The site on this 2Fe-2S ferredoxin-type domain-containing protein consisted mostly of loops, in which exposed backbone and polar side chains lay among aromatic and aliphatic groups. A binder had to cover the nonpolar surface while compensating any polar groups it withdrew from water. All structures and outcomes described here were computed, and none was tested in the laboratory.

Target sequence: MPKLTIRPLNVEIEAPEGATIMAAAQAQGYYWPTTCGGEGRCTTCACLVLRGMEHLSPRGRTEERVLVEERGRQVLEQPVRLACQARVHGGDVDVEKPGVRLPFALSPSSLGLAEGEE

Starting binder sequence: SPSSKDIVSDIMAFIKSTGGKASPKEVADFLLRMIKKYKNPEMVADLALDQFMERGAFKDFDALEKEAKKTGDKILLMVVRYMKKYAPQYQ

The predicted pose of the binder on its target:
């Protein structure tokens, strides 16, 4: 099972073969920053690949176009991928993505609704 | 049901209207309005943190927490504490 390491959050999770980076994190309960909901139309989900680029599906033309439009052509020379588009194949991947985190959750204790909290 | 698109649009309008220099009080008041408008404090928290930090539009989360305490709104305080917990990832 490929492993995905996410920094600076500093977690290691299982990334099933063929899963996108973002979907693998979401399946483990993490929030991944996004504005387009993973449709590949924005760069909010973009991450820096620290290791294992060879274990990711190649950039498609749409991914390249979106990256260039938002960040300039030089981004194609950098190990930057849209996490909602890059699929894991055949090995481990390490990425940097500020903002990946456990989601905010309103629990009964967080709202002051928990019994016995008093 | 609120959409992420509408929430992001309101956040971007707020950042623009304050010139990316909103005070902690202005941010607290804005977040409170957003929580009341959309009734989805989880989505408001996540999208606001993402946009503020990605754009460098706000960073004084200690002062923001003090302003949130002054409102007496428990949900706002929880939102602000969540944002404060994760804002350092961008450093």
């Amino acid at each position: 099972m490929p492993k995905l390491t996410i920094r600076p959050l500093n977690v290691e999770i299982e990334a099933p073969e063929g899963a996108t980076i973002m979907a693998a994190a979401q399946a483990q309960g993490y929030y991944w920053p996004t504005t387009c909901g993973g449709e590949g139309r924005c760069t909010t989900c973009a991450c820096l690949v620290l290791r294992g680029m060879e274990h990711l599906s190649p950039r498609g033309r749409t991914e390249e176009r979106v990256l260039v439009e938002e960040r300039g052509r030089q981004v194609l020379e950098q190990p930057v991928r849209l996490a909602c588009q890059a699929r894991v194949h055949g090995g481990d991947v390490d990425v940097e993505k500020p903002g990946v985190r456990l989601p905010f959750a309103l629990s009964p204790s967080s709202l002051g609704l928990a019994e016995g909290e008093e | 049901s609120p959409s992420s698109k509408d929430i992001v649009s309101d956040i971007m309008a707020f950042i623009k209207s304050t010139g990316g220099k909103a005070s902690p009080k202005e941010v607290a008041d804005f977040l409170l309005r957003m929580i009341k408008k959309y009734k989805n404090p989880e989505m408001v928290a996540d999208l606001a943190l993402d946009q503020f930090m990605e754009r460098g539009a706000f960073k004084d989360f200690d002062a923001l927490e003090k302003e949130a305490k002054k409102t007496g709104d428990k949900i706002l305080l929880m939102v602000v504490r969540y944002m404060k917990k994760y804002a350092p990832q961008y450093q």

The starting binder met the target through helices 1, 3 and 5. Each candidate carried replacements in the binder and was compared with the baseline, the best design up to that point.

## Candidate 1: P41L and D50S

Together, P41L and D50S were predicted to impair binding severely. In helix 3, P41 had rested against target L106, while D50 had hydrogen-bonded to target Y31 and formed a salt bridge with R101. Serine is shorter and uncharged, but the complex could not be modelled reliably, so the cause remained uncertain.

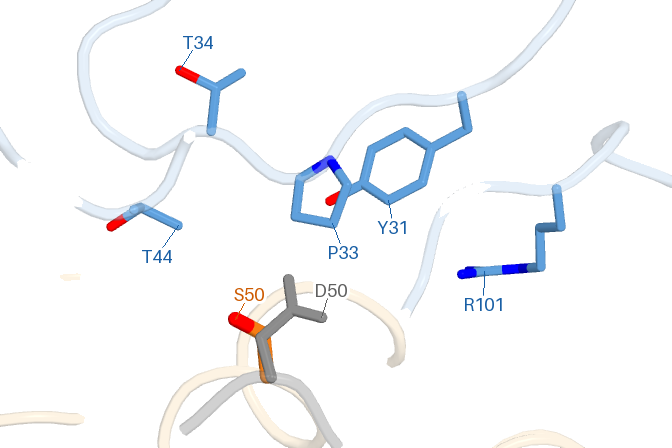
D50S with target Y31, P33, T34, T44 and R101, showing the old side chain in gray, the new in orange and the target in blue. Here and below, any dashes link polar atoms that lie close in one sampled model; some don't hold up in repeat predictions, and the text doesn't count them.

## Candidate 2: S4M and D46N

S4M with D46N was predicted to improve binding. The longer methionine in helix 1 lay against target T35, which serine had only grazed. In helix 3, N46 retained the contact with target Y31 and exchanged a salt bridge to R101 for a neutral hydrogen bond, suggesting that the charge was dispensable. Both replacements entered the baseline.

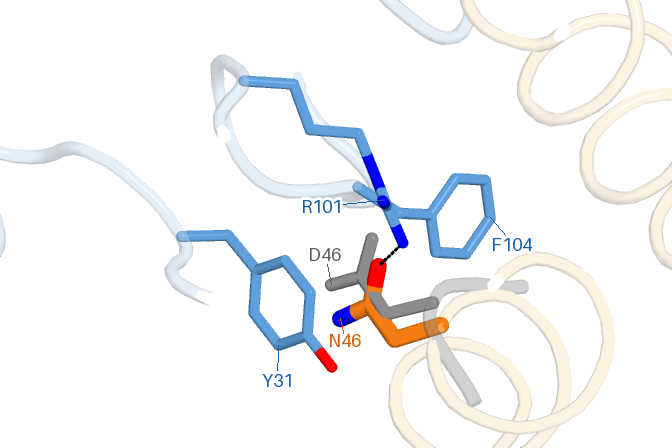
D46N beside target Y31, R101 and F104.

## Candidate 3: K5M and L47Q

Predicted binding improved with K5M and L47Q. M5 reached target T35, whereas lysine had lacked a consistent partner. L47 had merely brushed the same loop, but the Q47 amide hydrogen-bonded to the backbone of target T34, something leucine's side chain cannot do. Either change could have contributed, and both were carried forward.

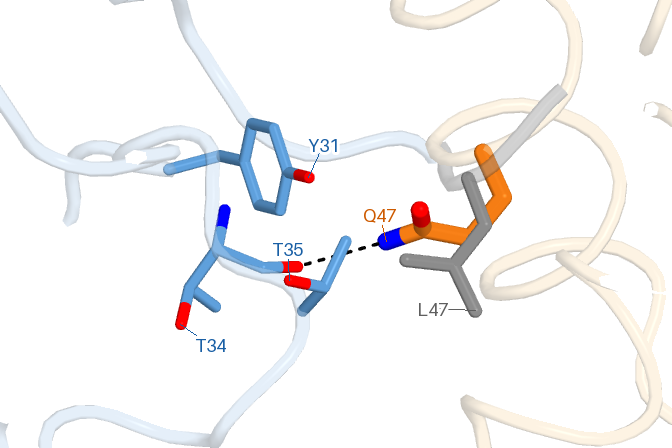
L47Q beside target Y31, T34 and T35.

## Candidate 4: V79Y and Y90R

The helix 5 replacements V79Y and Y90R were predicted to impair binding greatly. Y79 still met target F104, but R90 abandoned the P98 and G99 surface that tyrosine had covered. The binder shifted, and its P41 and M78 lost target L106. Added bulk at 79 or the missing ring at 90 may have been responsible.

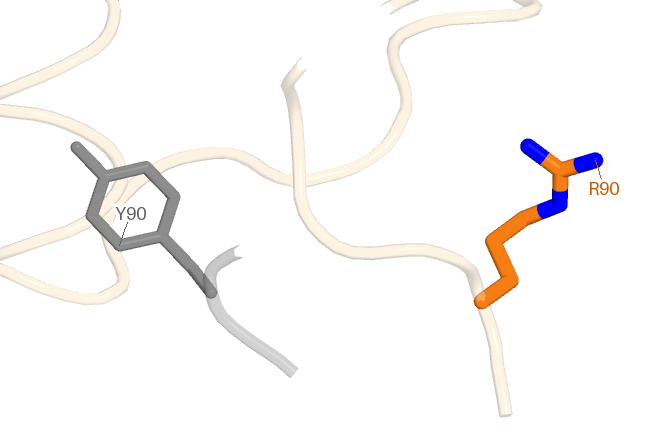
Y90R, with the old binder overlaid on the new pose and no target residue near enough to draw.

## Candidate 5: V8T and Y90H

A large predicted impairment followed V8T and Y90H. T8 made firmer contact with target T35, but the smaller, more polar histidine ring failed to hold target P98 and G99. The binder's neighbouring Q89 also lost its backbone hydrogen bonds to target G99 and V100, suggesting that position 90 helped to seat it.

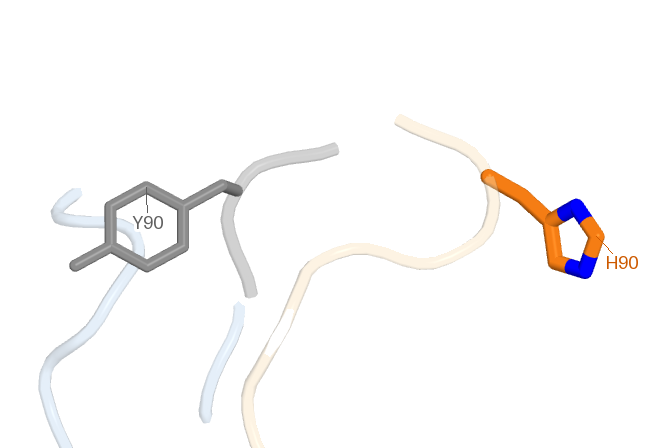
Y90H, with the old binder superimposed on the new pose and no target residue within drawing range.

## Candidate 6: Y86L and Y90I

Combining Y86L and Y90I was predicted to weaken binding markedly. L86 kept target R101 and added F104, while I90 kept G99 but lost P98. The binder moved, separating its P41 and E42 from target F104. Branched aliphatic groups seemed poor substitutes for this pair of flat rings.

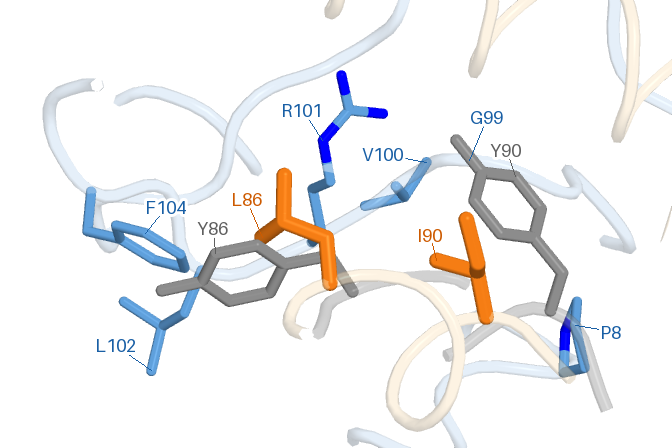
Y90I and Y86L near target P8, G99, V100, R101, L102 and F104, with the old binder overlaid on the new pose.

## Candidate 7: P41V, I75L and Y90H

P41V, I75L and Y90H were predicted to impair binding sharply. V41 retained target F104 but lost L106, which L75 in helix 5 only skimmed. H90 again disengaged, and binder Q89 lost its bond to target V100. This recurrence cast suspicion on the histidine without isolating it.

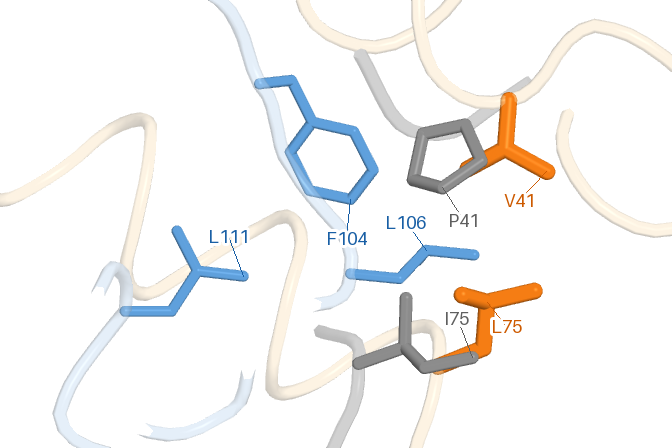
P41V and I75L near target F104, L106 and L111.

## Candidate 8: Y82I and Y86D

With Y82I and Y86D, predicted binding deteriorated greatly. Y82 had lain against target R101, P103 and F104, hydrogen-bonding to R101 and the backbone of L102 and F104. Isoleucine, lacking both ring and hydroxyl, reached only target L106. D86 took over part of that network in a shifted complex, apparently without compensating.

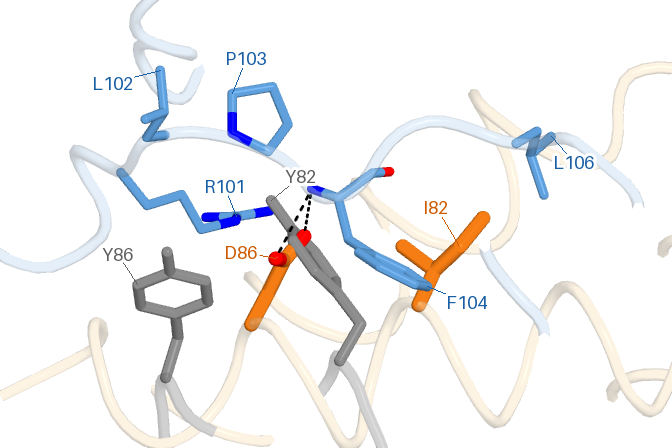
Y82I and Y86D beside target R101, L102, P103, F104 and L106.

## Candidate 9: Q47R and Y90F

Q47R and Y90F were predicted to impair binding. R47 hydrogen-bonded to target Y31 instead of the T34 backbone, and binder M4 moved from target T35 to G37. F90 preserved the contacts with target P98 and G99, although binder Q89 lost its bond to V100. Either disturbance could have mattered.

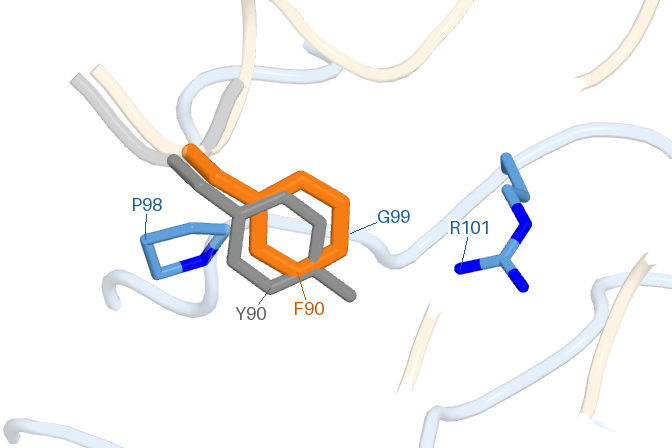
Y90F near target P98, G99 and R101, with the old binder overlaid on the new pose.

## Candidate 10: V8A, D50N and M78Q

V8A, D50N and M78Q were together predicted to improve binding. A8, like valine, scarcely reached target T35. N50 hydrogen-bonded to target Y31 and R101, replacing the salt bridge with a neutral interaction. In helix 5, Q78 gave up target S110 and L111, kept F104 and L106, and bonded to the S107 backbone. Amides plausibly suited these partly polar surfaces, and all three replacements joined the baseline.

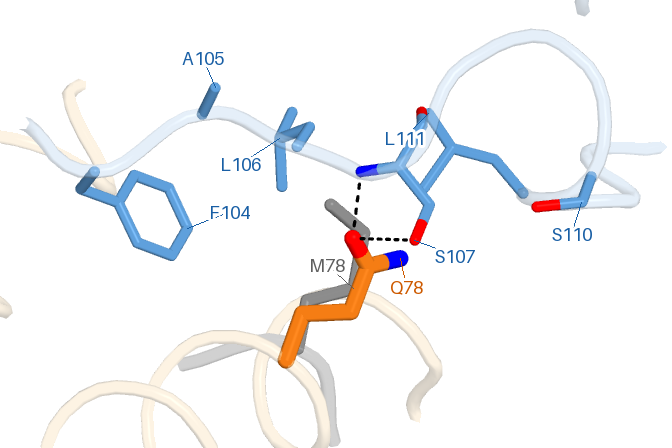
M78Q among target F104, A105, L106, S107, S110 and L111.

## Candidate 11: Q47I and E54F

The pair Q47I and E54F was predicted to impair binding severely. Isoleucine could not reproduce glutamine's bond to target T34, and phenylalanine placed a nonpolar ring where E54, in helix 3, had skirted the polar target residues T43, T44 and R71. With no dependable model of the complex, these explanations remained conjectural.

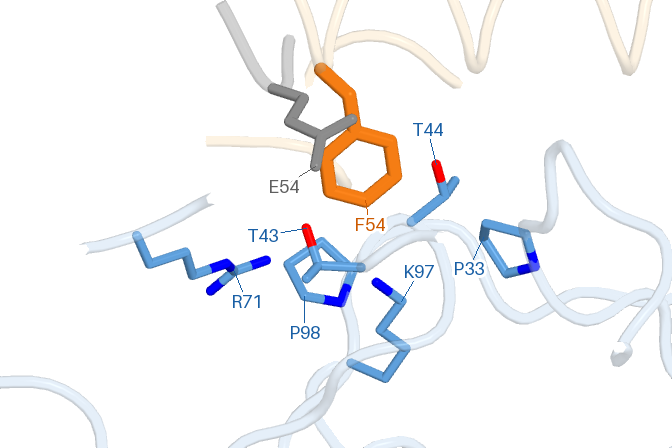
E54F near target P33, T43, T44, R71, K97 and P98.

## Candidate 12: N46E and Q89I

Predicted binding fell steeply with N46E and Q89I. E46 stayed against target Y31 but, despite its complementary charge, lost the hydrogen bond to R101. I89 touched target G99 and R101, yet forfeited glutamine's bonds to the G99 and V100 backbone. Nonpolar contact apparently did not replace well-positioned hydrogen bonds.

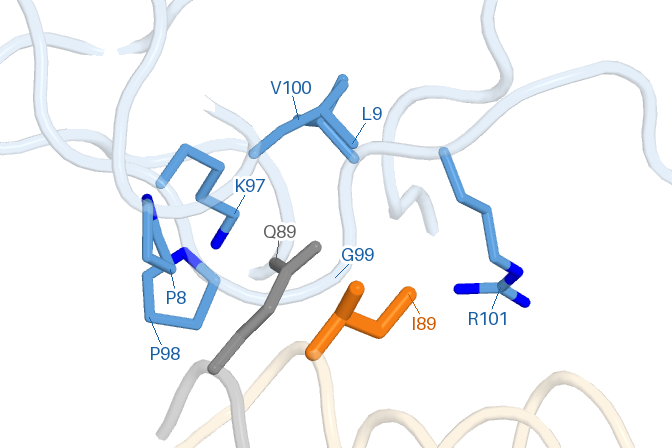
Q89I among target P8, L9 and K97 through R101.

## Candidate 13: N46T and Q89F

N46T and Q89F were predicted to impair binding substantially. T46 bonded to target R101 only through the backbone, and F89 settled against target P8 and L9 without glutamine's hydrogen bonds. Binder M4 and Q47 also lost their hold on target T34, so the disruption appeared to extend across the interface.

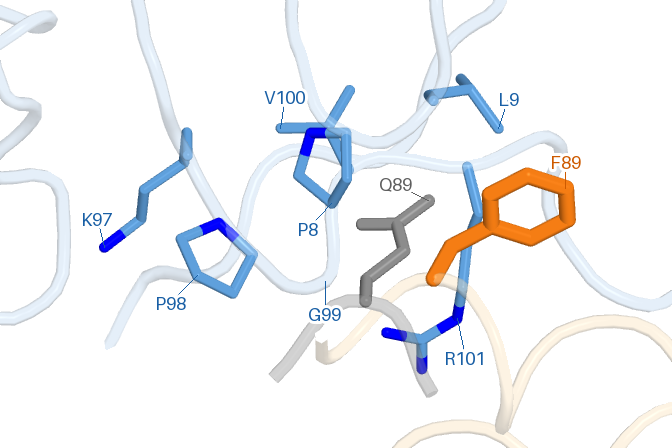
Q89F among target P8, L9 and K97 through R101.

## Candidate 14: Q78L and Y90F

Q78L with Y90F brought a large predicted loss of binding. L78 contacted target L106, S107, P108 and L111, but relinquished F104 and the S107 hydrogen bond. Because F90 still covered target P98 and G99, position 78 seemed the likelier cause.

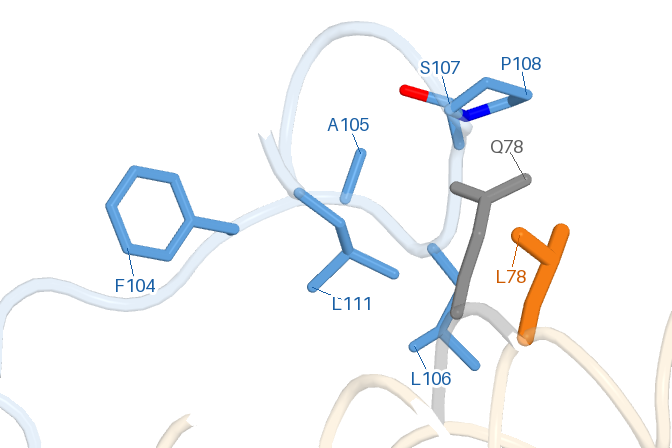
Q78L among target F104 through P108 and L111.

## Candidate 15: E42A, Q51M and Y90F

E42A, Q51M and Y90F were predicted to leave binding essentially unchanged, and the baseline was retained. In helix 3, A42 still met target F104, while M51 lost glutamine's hydrogen bond to T35. F90 maintained tyrosine's contacts. Unless opposing effects cancelled, that bond, the charge at 42 and the hydroxyl at 90 contributed little.

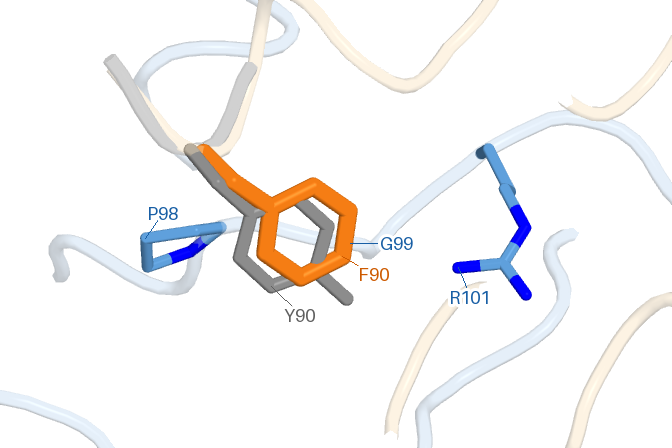
Y90F beside target P98, G99 and R101.

## Candidate 16: I75V and Y82I

I75V and Y82I were predicted to impair binding strongly. V75 exchanged target L106 for L111. I82 touched target F104 and L106 but made none of tyrosine's hydrogen bonds, and binder L49 and N50 lost their interactions with target R101. The inference was that Y82 helped to organize the surroundings of this arginine.

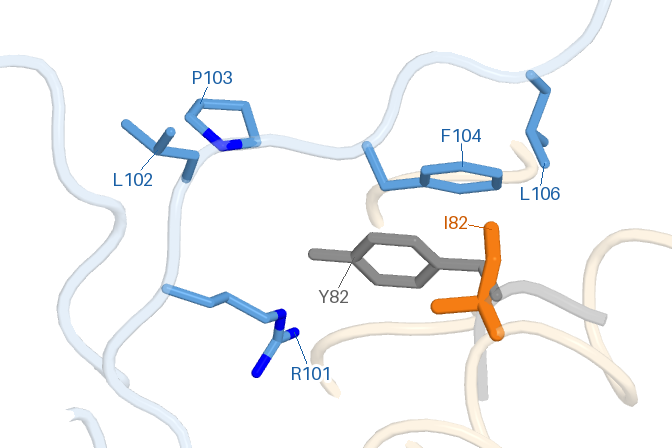
Y82I beside target R101, L102, P103, F104 and L106.

## Candidate 17: E42Q and N46R

For E42Q and N46R, the prediction was much weaker binding. Q42 preserved the contact with target F104. R46 remained against target Y31 but bonded to R101 only through the backbone. Losing the amide and bringing another positive charge near that arginine offered a plausible explanation.

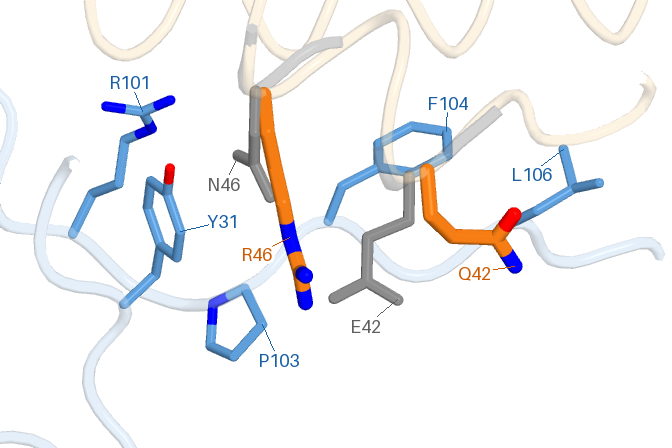
N46R and E42Q near target Y31, R101, P103, F104 and L106.

## Candidate 18: M5K and Q47L

M5K and Q47L, which restored the starting residues, were predicted to impair binding. K5 placed a positive charge near target R41, where methionine had made light contact. L47 only grazed target T34 and lost the backbone hydrogen bond. Repulsion and the missing bond could each have contributed.

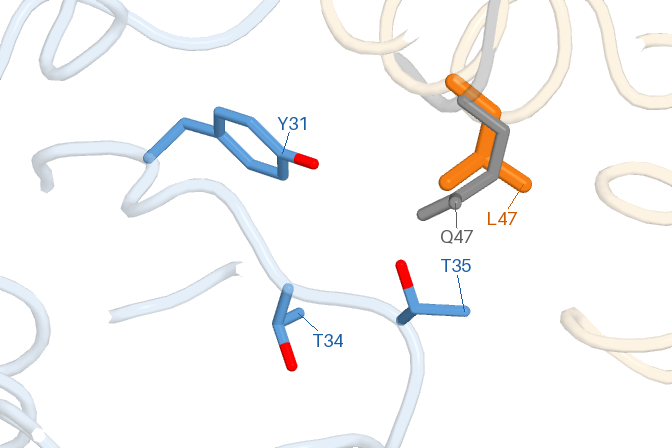
Q47L beside target Y31, T34 and T35.

## The resulting interface

Candidate 10 was the best design overall. It carried S4M, K5M, V8A, D46N, L47Q, D50N and M78Q, had a confidently modelled interface, and was predicted to bind far better than the starting design.

Final binder sequence: SPSMMDIASDIMAFIKSTGGKASPKEVADFLLRMIKKYKNPEMVANQALNQFMERGAFKDFDALEKEAKKTGDKILLQVVRYMKKYAPQYQ

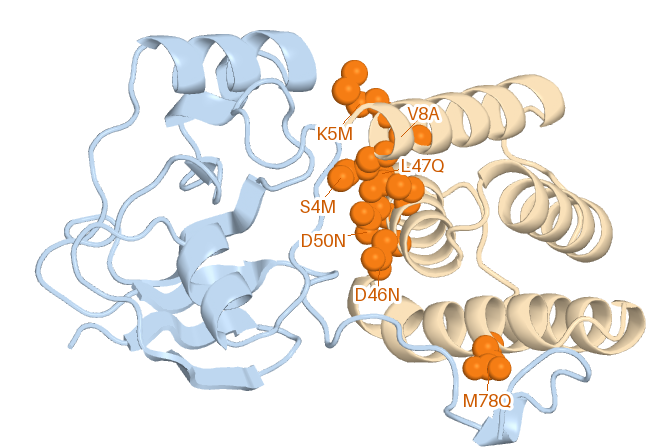
The final complex, with the target in pale blue, the binder in pale orange and side chains differing from the start as orange spheres.

Because replacements were always made in combination, individual preferences remained inferences. The predictions favored a binder that surrounded target R101 with tyrosines at 82 and 86 and asparagines at 46 and 50, the asparagines also engaging target Y31. Glutamines at 47, 78 and 89 suited the exposed target backbone at T34, S107, and G99 with V100, respectively. Position 90 called for a six-membered aromatic ring over target P98 and G99, with phenylalanine tolerated in one combination. Binder A45, I75 and V79 supplied nonpolar cover for target F104 and L106, and methionines at 4 and 5 suited the loop around target T35.

The predictions disfavored exchanging those glutamines for purely nonpolar side chains, removing the ring and hydroxyl at 82, or placing arginine, histidine or isoleucine at 90. They also argued against positive charge at 46 or 5, near target R101 and R41. Overall, they favored neutral hydrogen-bonding groups of suitable reach, supported by aromatic rings, over additional salt bridges or hydrophobic bulk alone.